Designing a minibinder for a SnoaL-like domain protein

How can a small helical protein cover exposed hydrophobic side chains while accommodating the charges right beside them? That is the problem posed by this site on a SnoaL-like domain-containing protein from Paracoccaceae, where methionine and leucines lie among glutamates and arginines across a loop and a helix. Nothing here was measured in a lab: the structures are predictions, and every effect is judged by computation.

Target sequence: MSRLSMIDAWLNDVWGEGRLDRIDSLFATEAQANGLMPGLELRPEEFRELVPALRVHLRDIKITVLRHCETEDWLWTLLQIDGTAAQSGHHVCFNGQLAMRFEGDRIAEAYNNYDVIALFEEIELLPRDTIALCLSGESLA

Starting binder, 64 residues: MSPAEILEINRSAVRLLLRLFKRQAERQGDDEAVRIFEDAMRELDRSDDPAGVLRRALEAVRRR

Predicted complex (target, then binder):
């Protein structure tokens, strides 16, 4: 199974199906995930707390690899994340990027960058048009 | 999902966040921030307002 196929399955098993038992299947024991919470590293086991916290707000999660590039031990992916806002029932769609360094068939380190402002606007935890209003010089506090 | 179930998921999310902030403060050698997050983690276990616990801890760290 290719590294791309493994991460595609992992993303949908863990995020899409909520299968917390699958979290450890792809990570090296001392792996770290960065970029999910700015400036904070997550250990693989900590997804057990993060995944349910997000799935309260976002149902029917489907993750699609739009583009990828693999060179030596690194895999980069451009992702589309679809879901349903739990409160409103509206469709949610945003993009992200995930870069991973593999040691063999296991992820040793991961780097995430997702459009979390779009996500939080669409699940109504942030005001609409947050980026535009901030660029105009408004405080949204 | 029941309000009680949502509360426990929110408590678990805040526990994760406090652990991550504490770990970052430890790496930075910020002993006062470490103590603030440790105190918040103890408060969290008895709170019915996990978001409030987190907010107050972050404000306390910011206001030093």
């Amino acid at each position: 199974m290719s590294r791309l196929s493994m991460i595609d399955a992992w993303l949908n098993d863990v995020w899409g199906e909520g299968r917390l038992d699958r979290i450890d299947s792809l990570f090296a024991t001392e792996a770290q995930a960065n970029g999910l919470m700015p400036g904070l590293e997550l250990r693989p086991e900590e997804f057990r707390e993060l995944v349910p916290a997000l799935r309260v707000h976002l149902r029917d999660i489907k993750i699609t690899v739009l583009r990828h590039c693999e060179t030596e031990d690194w895999l980069w992916t451009l992702l589309q994340i679809d879901g349903t806002a739990a409160q409103s029932g509206h469709h949610v769609c945003f993009n992200g990027q995930l870069a991973m360094r593999f040691e063999g068939d296991r992820i040793a380190e991961a780097y995430n960058n997702y459009d979390v402002i779009a996500l939080f606007e669409e699940i109504e935890l942030l005001p609409r048009d947050t980026i535009a209003l901030c660029l105009s010089g408004e405080s949204l506090a | 999902m029941s309000p009680a179930e949502i509360l426990e998921i929110n408590r678990s999310a805040v526990r994760l966040l406090l652990r991550l902030f504490k770990r970052q403060a430890e790496r930075q050698g910020d002993d006062e921030a470490v103590r603030i997050f440790e105190d918040a983690m103890r408060e969290l276990d008895r709170s019915d307002d996990p978001a409030g616990v987190l907010r107050r801890a972050l404000e306390a760290v910011r206001r030093r």

The binder meets the site with its first helix. Its I9, L16, L17, L20 and F21 make nonpolar contacts, its R19, R23 and R27 pair with target glutamates, and its Q24 reaches the backbone of the target loop. All mutations are in the binder. Each mutant is built from and compared with the current lead, the best design up to that point.

1. What happens when R19→E reverses a charge on the first helix? The mutation is predicted to be deleterious. Binder R19 forms salt bridges with target E46 and E49, whereas the glutamate keeps no stable contact with the target. An acid cannot pair with these acidic neighbours and may be repelled by them. The starting design remains the current lead.

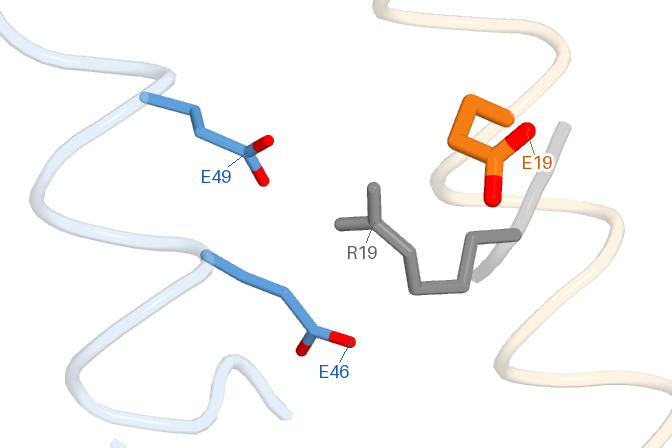
R19→E beside target E46 and E49, with the old side chain in gray, the new one in orange and target residues in blue. Throughout, dashed lines are the polar contacts of just the one model drawn; the discussion ignores those that don't recur across predictions.

2. How does the binder respond to R15→A, L20→I and R23→K together? This mutant is predicted to be strongly deleterious, and the model cannot place it reliably on the target. In the current lead, R15 only grazes target E49, while L20 nestles against target M37, L40 and L42. Binder R23 hydrogen-bonds to the backbone of target E41, forms a salt bridge with E46 and lies against the like-charged R43. Isoleucine and lysine preserve chemical class but change shape; which mutation does the damage cannot be separated here.

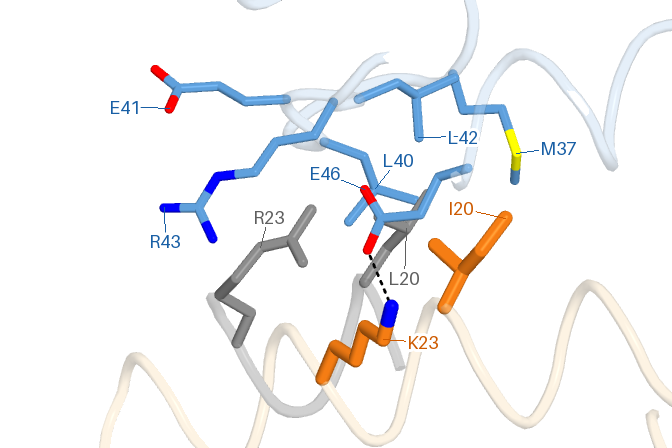
L20→I and R23→K with target M37, L40, E41, L42, R43 and E46.

3. What does I9→V do near the start of the helix? It is predicted to be neutral. Isoleucine contacts target P52, A53 and V56, and the shorter valine keeps P52 and V56. The A53 contact therefore seems dispensable. With no clear gain, I9 stays.

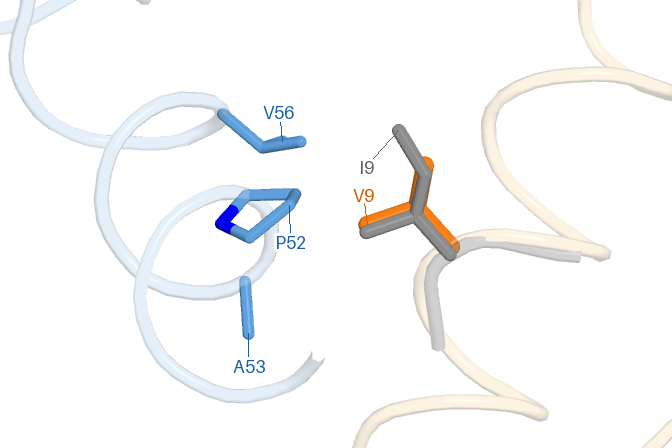
I9→V with target P52, A53 and V56.

4. What follows from R23→I? The predicted effect is strongly deleterious, with no dependable bound arrangement. Isoleucine's side chain can supply neither the hydrogen bond to the target E41 backbone nor the salt bridge to E46, which suggests that these polar interactions help locate the helix.

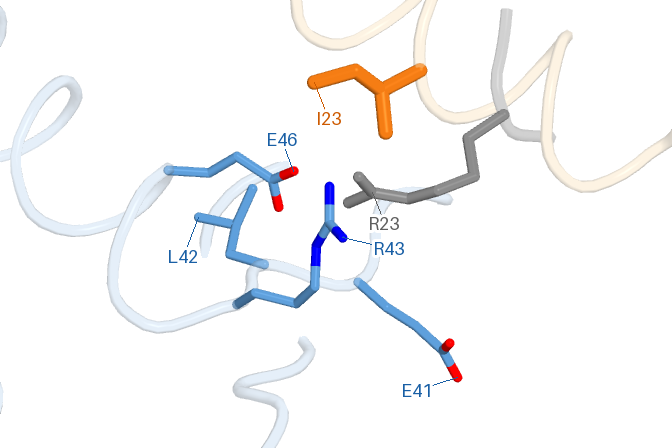
R23→I with target E41, L42, R43 and E46.

5. And what of R23→W? This too is predicted to be strongly deleterious, and its placement is again uncertain. Tryptophan is large and has a hydrogen-bond donor, but it is rigid and uncharged. Bulk apparently cannot stand in for arginine's flexible reach and positive tip beside target E41 and E46.

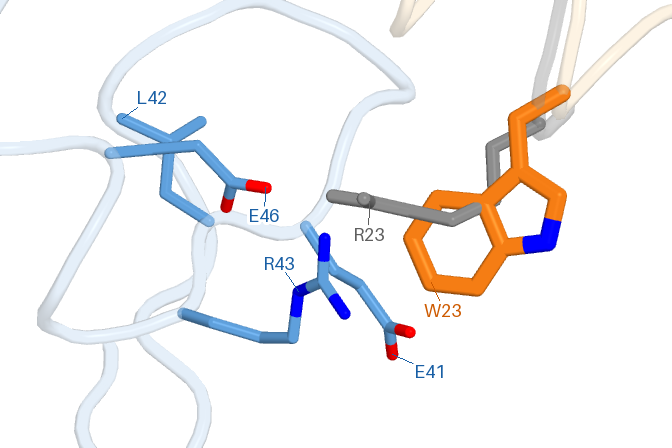
R23→W with target E41, L42, R43 and E46.

6. How does S12→R fare? It is predicted to be beneficial, and this mutant becomes the current lead. Serine just brushes target E49, and arginine lightly touches both R48 and E49. A long, positive side chain near E49 plausibly improves the charge match, although such faint contacts do not settle the reason.

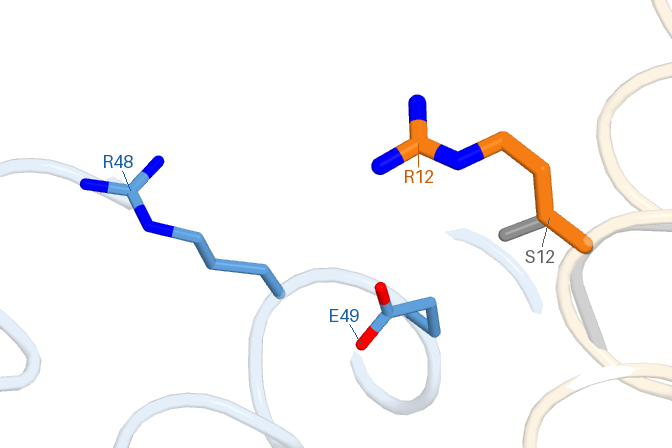
S12→R with target R48 and E49.

7. What comes of combining R46→Q, S47→T and P50→H? The set is predicted to be beneficial and is carried forward. These binder positions lie in the second helix, the following loop and the third helix, respectively. None has a lasting target contact before or after, so the contacts do not explain the gain. An effect on the binder's own fold is possible, but no single mutation can be credited.

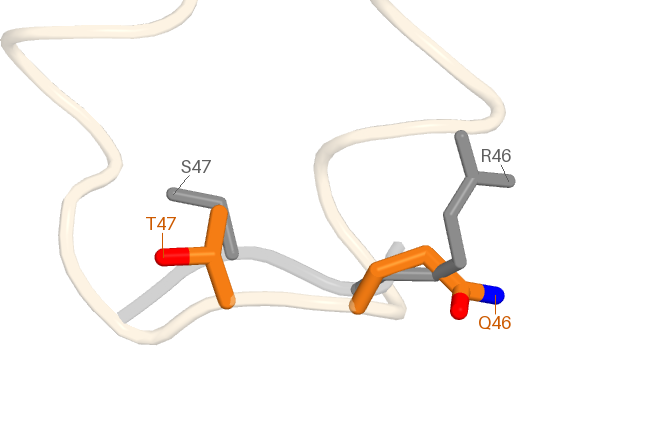
R46→Q and S47→T, with no target residue near enough to be drawn.

8. What is the effect of L17→F? The prediction is that it is beneficial, so F17 joins the current lead. Both side chains rest against target M37, but the broad aromatic ring may cover the methionine better, and sulfur often sits favorably against such rings. Elsewhere, binder R19 regains a salt bridge to target E49 that had lapsed, while binder I9 loses touch with A53.

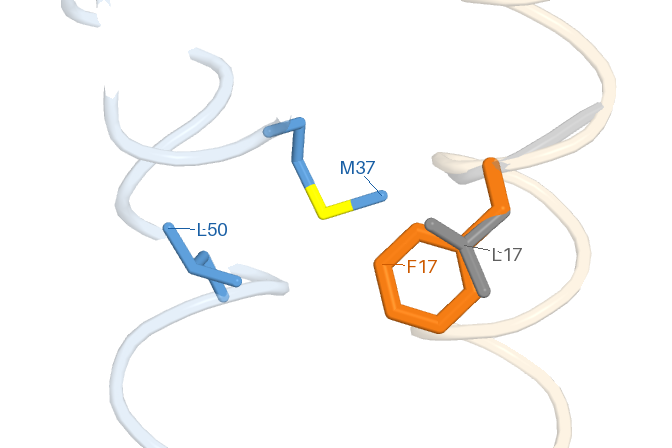
L17→F with target M37 and L50.

9. Where do L20→A, Q24→D and D39→E take the design? Together they are predicted to be deleterious. Alanine only skims target L40, E41 and L42, giving up leucine's close fit with M37, L40 and L42. Binder D24 still touches L40 but lacks glutamine's hydrogen bond to the target G39 backbone, and binder R27 loses its salt bridge to E41. Binder position 39, in the second helix, stays out of the interface. New contacts from binder I9 to target A53 and from F17 to L50 do not compensate.

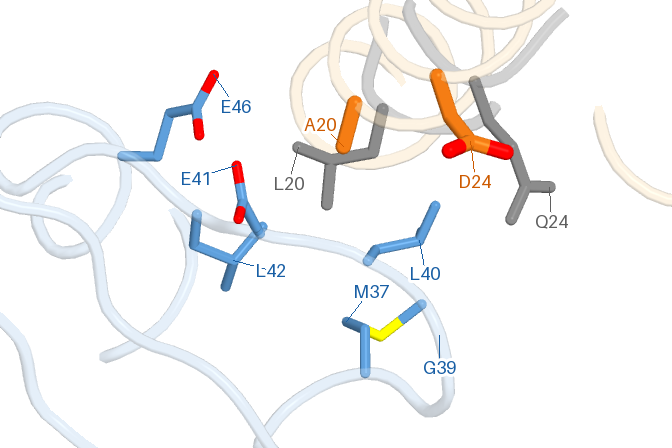
L20→A and Q24→D with target M37, G39, L40, E41, L42 and E46.

10. What does L20→A do alone? It is also predicted to be deleterious. Alanine again makes only glancing contact with target L40, E41 and L42, probably leaving the hydrophobic patch underfilled. This mutation is enough to cause a loss, so the previous mutant says little about its other two.

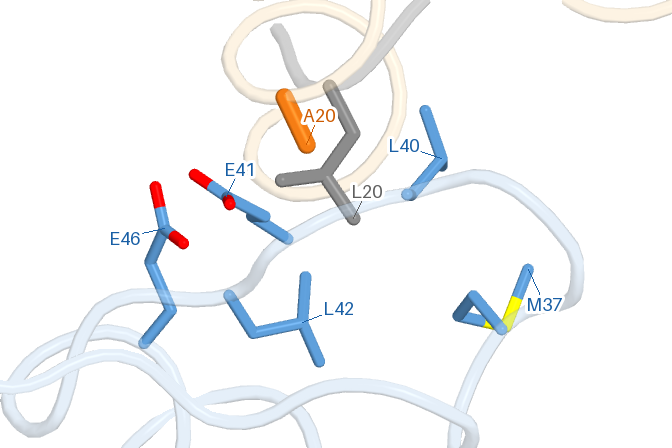
L20→A with target M37, L40, E41, L42 and E46.

11. Does R27→K make a difference? The exchange is predicted to be neutral. Lysine keeps the salt bridge to target E41, suggesting that either long, positive side chain serves at this end of the interface. The current lead retains R27.

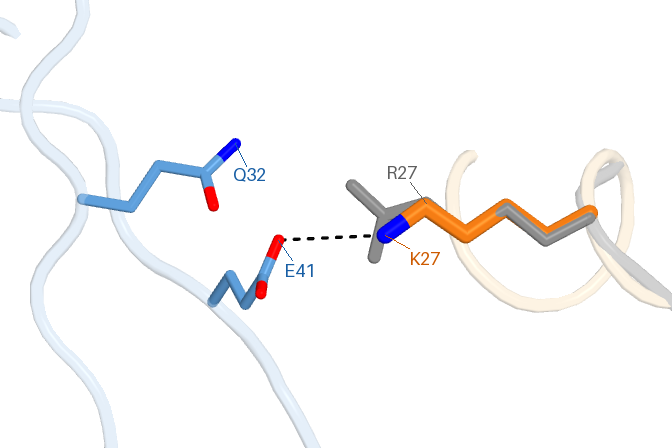
R27→K with target Q32 and E41.

12. What happens with L20→E? A strongly deleterious effect is predicted. Of leucine's partners, glutamate keeps only target L40, and it brings a negative charge close to target E46. The disturbance spreads: binder L16 loses target L50, R19 loses E49, and R23 loses its hydrogen bond to the E41 backbone. Placing an acid on a nonpolar patch next to another acid is the likely cost.

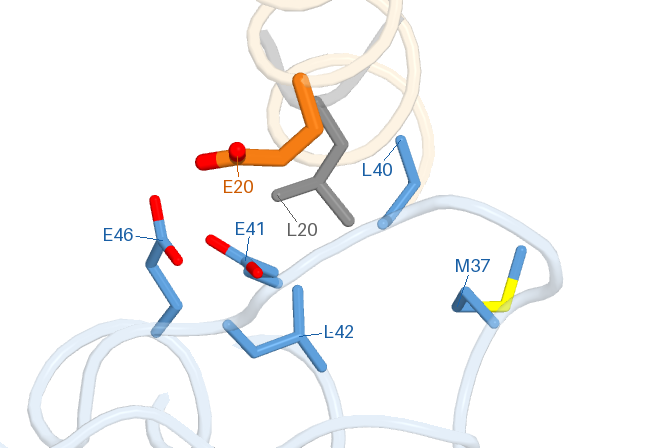
L20→E with target M37, L40, E41, L42 and E46.

13. How do L16→A, F17→Y and F21→L work out together? The combination is predicted to be strongly deleterious. Alanine stays against target E46 and E49 but no longer reaches L50. Tyrosine keeps M37 and adds L40, while binder L21 maintains the contact with L40. Meanwhile, binder R19 trades target E49 for E45, and L20 shifts from M37 toward E46. Lost hydrophobic bulk may let the helix slip, though the individual contributions are unresolved.

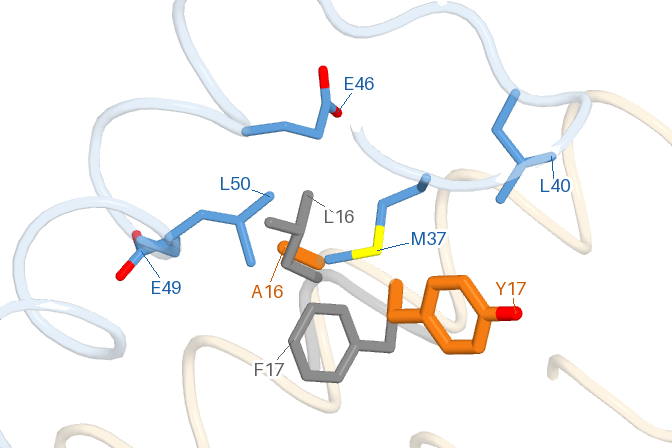
L16→A and F17→Y with target M37, L40, E46, E49 and L50.

14. What does R23→D bring? It is predicted to be deleterious. The short aspartate has no persistent target contact, losing arginine's links to E41, R43 and E46. Binder L16, R19 and L20 also lose target L50, E49 and M37, respectively. Although the nearby target R43 might seem to invite an acid, no pairing forms. As with isoleucine and tryptophan, the missing long, positive side chain is the likely cause.

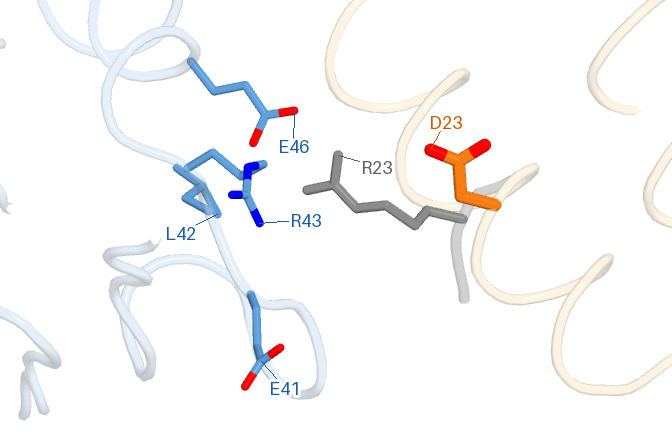
R23→D with target E41, L42, R43 and E46.

15. What results from F17→L, Q24→K and R27→K? This mutant is predicted to be deleterious. Binder L17 still meets target M37, and K27 still pairs with E41. K24 lies against L40 but drops the hydrogen bond to the G39 backbone. Since R27→K alone is neutral and F17→L undoes an earlier gain, the reversal could explain the loss, leaving the share of Q24→K uncertain.

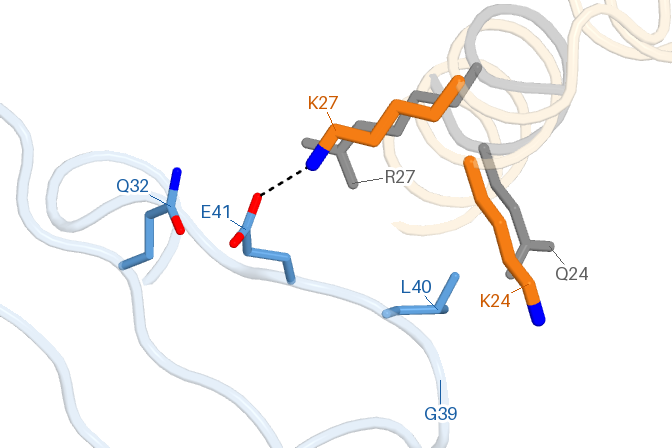
Q24→K and R27→K with target Q32, G39, L40 and E41.

16. How does L20→F play out? It is predicted to be strongly deleterious. The ring keeps target M37 and L40 but contacts G39 in place of L42. Binder L16 moves from target L50 to L42, and R19 loses its salt bridges to E46 and E49. Taken with alanine and glutamate, this suggests that position 20 needs leucine's size and shape as well as its hydrophobicity.

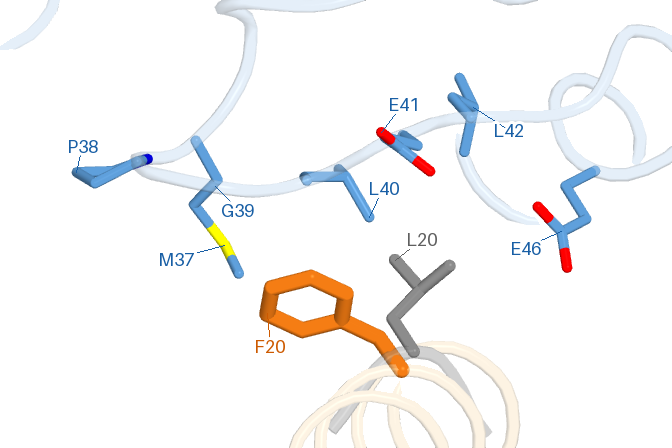
L20→F with target M37, P38, G39, L40, E41, L42 and E46.

17. What does L16→Y do? The mutation is predicted to be strongly deleterious, and no trustworthy bound structure emerges. Leucine fits against target E46, E49 and L50 on the target's helix. The larger tyrosine may crowd that space, though the uncertain placement prevents a firm explanation.

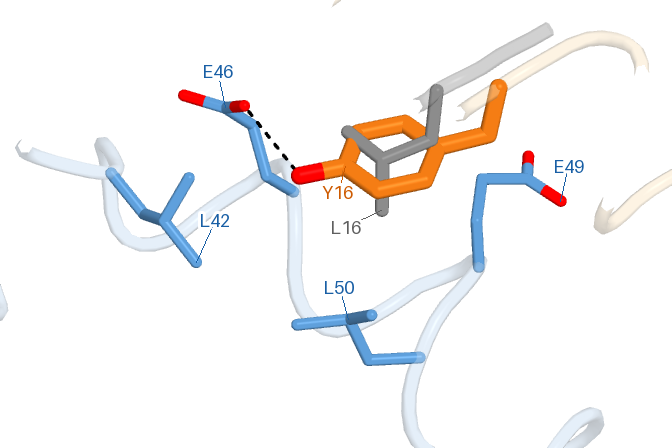
L16→Y with target L42, E46, E49 and L50.

The best design overall is mutant 8, which carries S12→R, L17→F, R46→Q, S47→T and P50→H. It is predicted to be far better than the starting binder, with a confidently modelled interface in which binder R12 forms a salt bridge to target E49 and binder I6 contacts V56.

Final binder: MSPAEILEINRRAVRLFLRLFKRQAERQGDDEAVRIFEDAMRELDQTDDHAGVLRRALEAVRRR

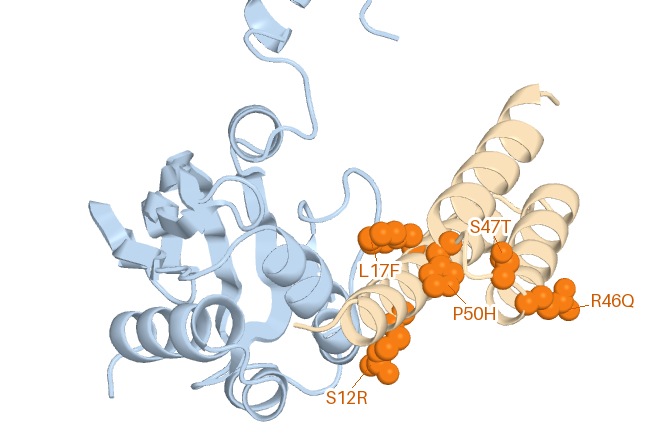
The final complex, with the target in pale blue, the binder in pale orange and side chains that differ from the start as orange spheres.

What does this target want from a binder? The predictions favor a helix with a closely fitted hydrophobic center: binder L20 against target M37, L40 and L42, binder L16 reaching target L50, and phenylalanine at position 17 over M37. Binder F21 and Q24 also meet the target loop, but neither is tested alone. At one end, either isoleucine or valine at position 9 suits target P52 and V56.

Around that center, the predictions favor long, positive side chains facing the target's glutamates: binder R12 near E49, R19 across E46 and E49, R23 linking E46 to the E41 backbone, and arginine or lysine at position 27 for E41. They argue against acids at binder positions 19, 20 and 23, against isoleucine or tryptophan at 23, against shrinking L20 to alanine, and against the aromatic rings tried at 16 and 20.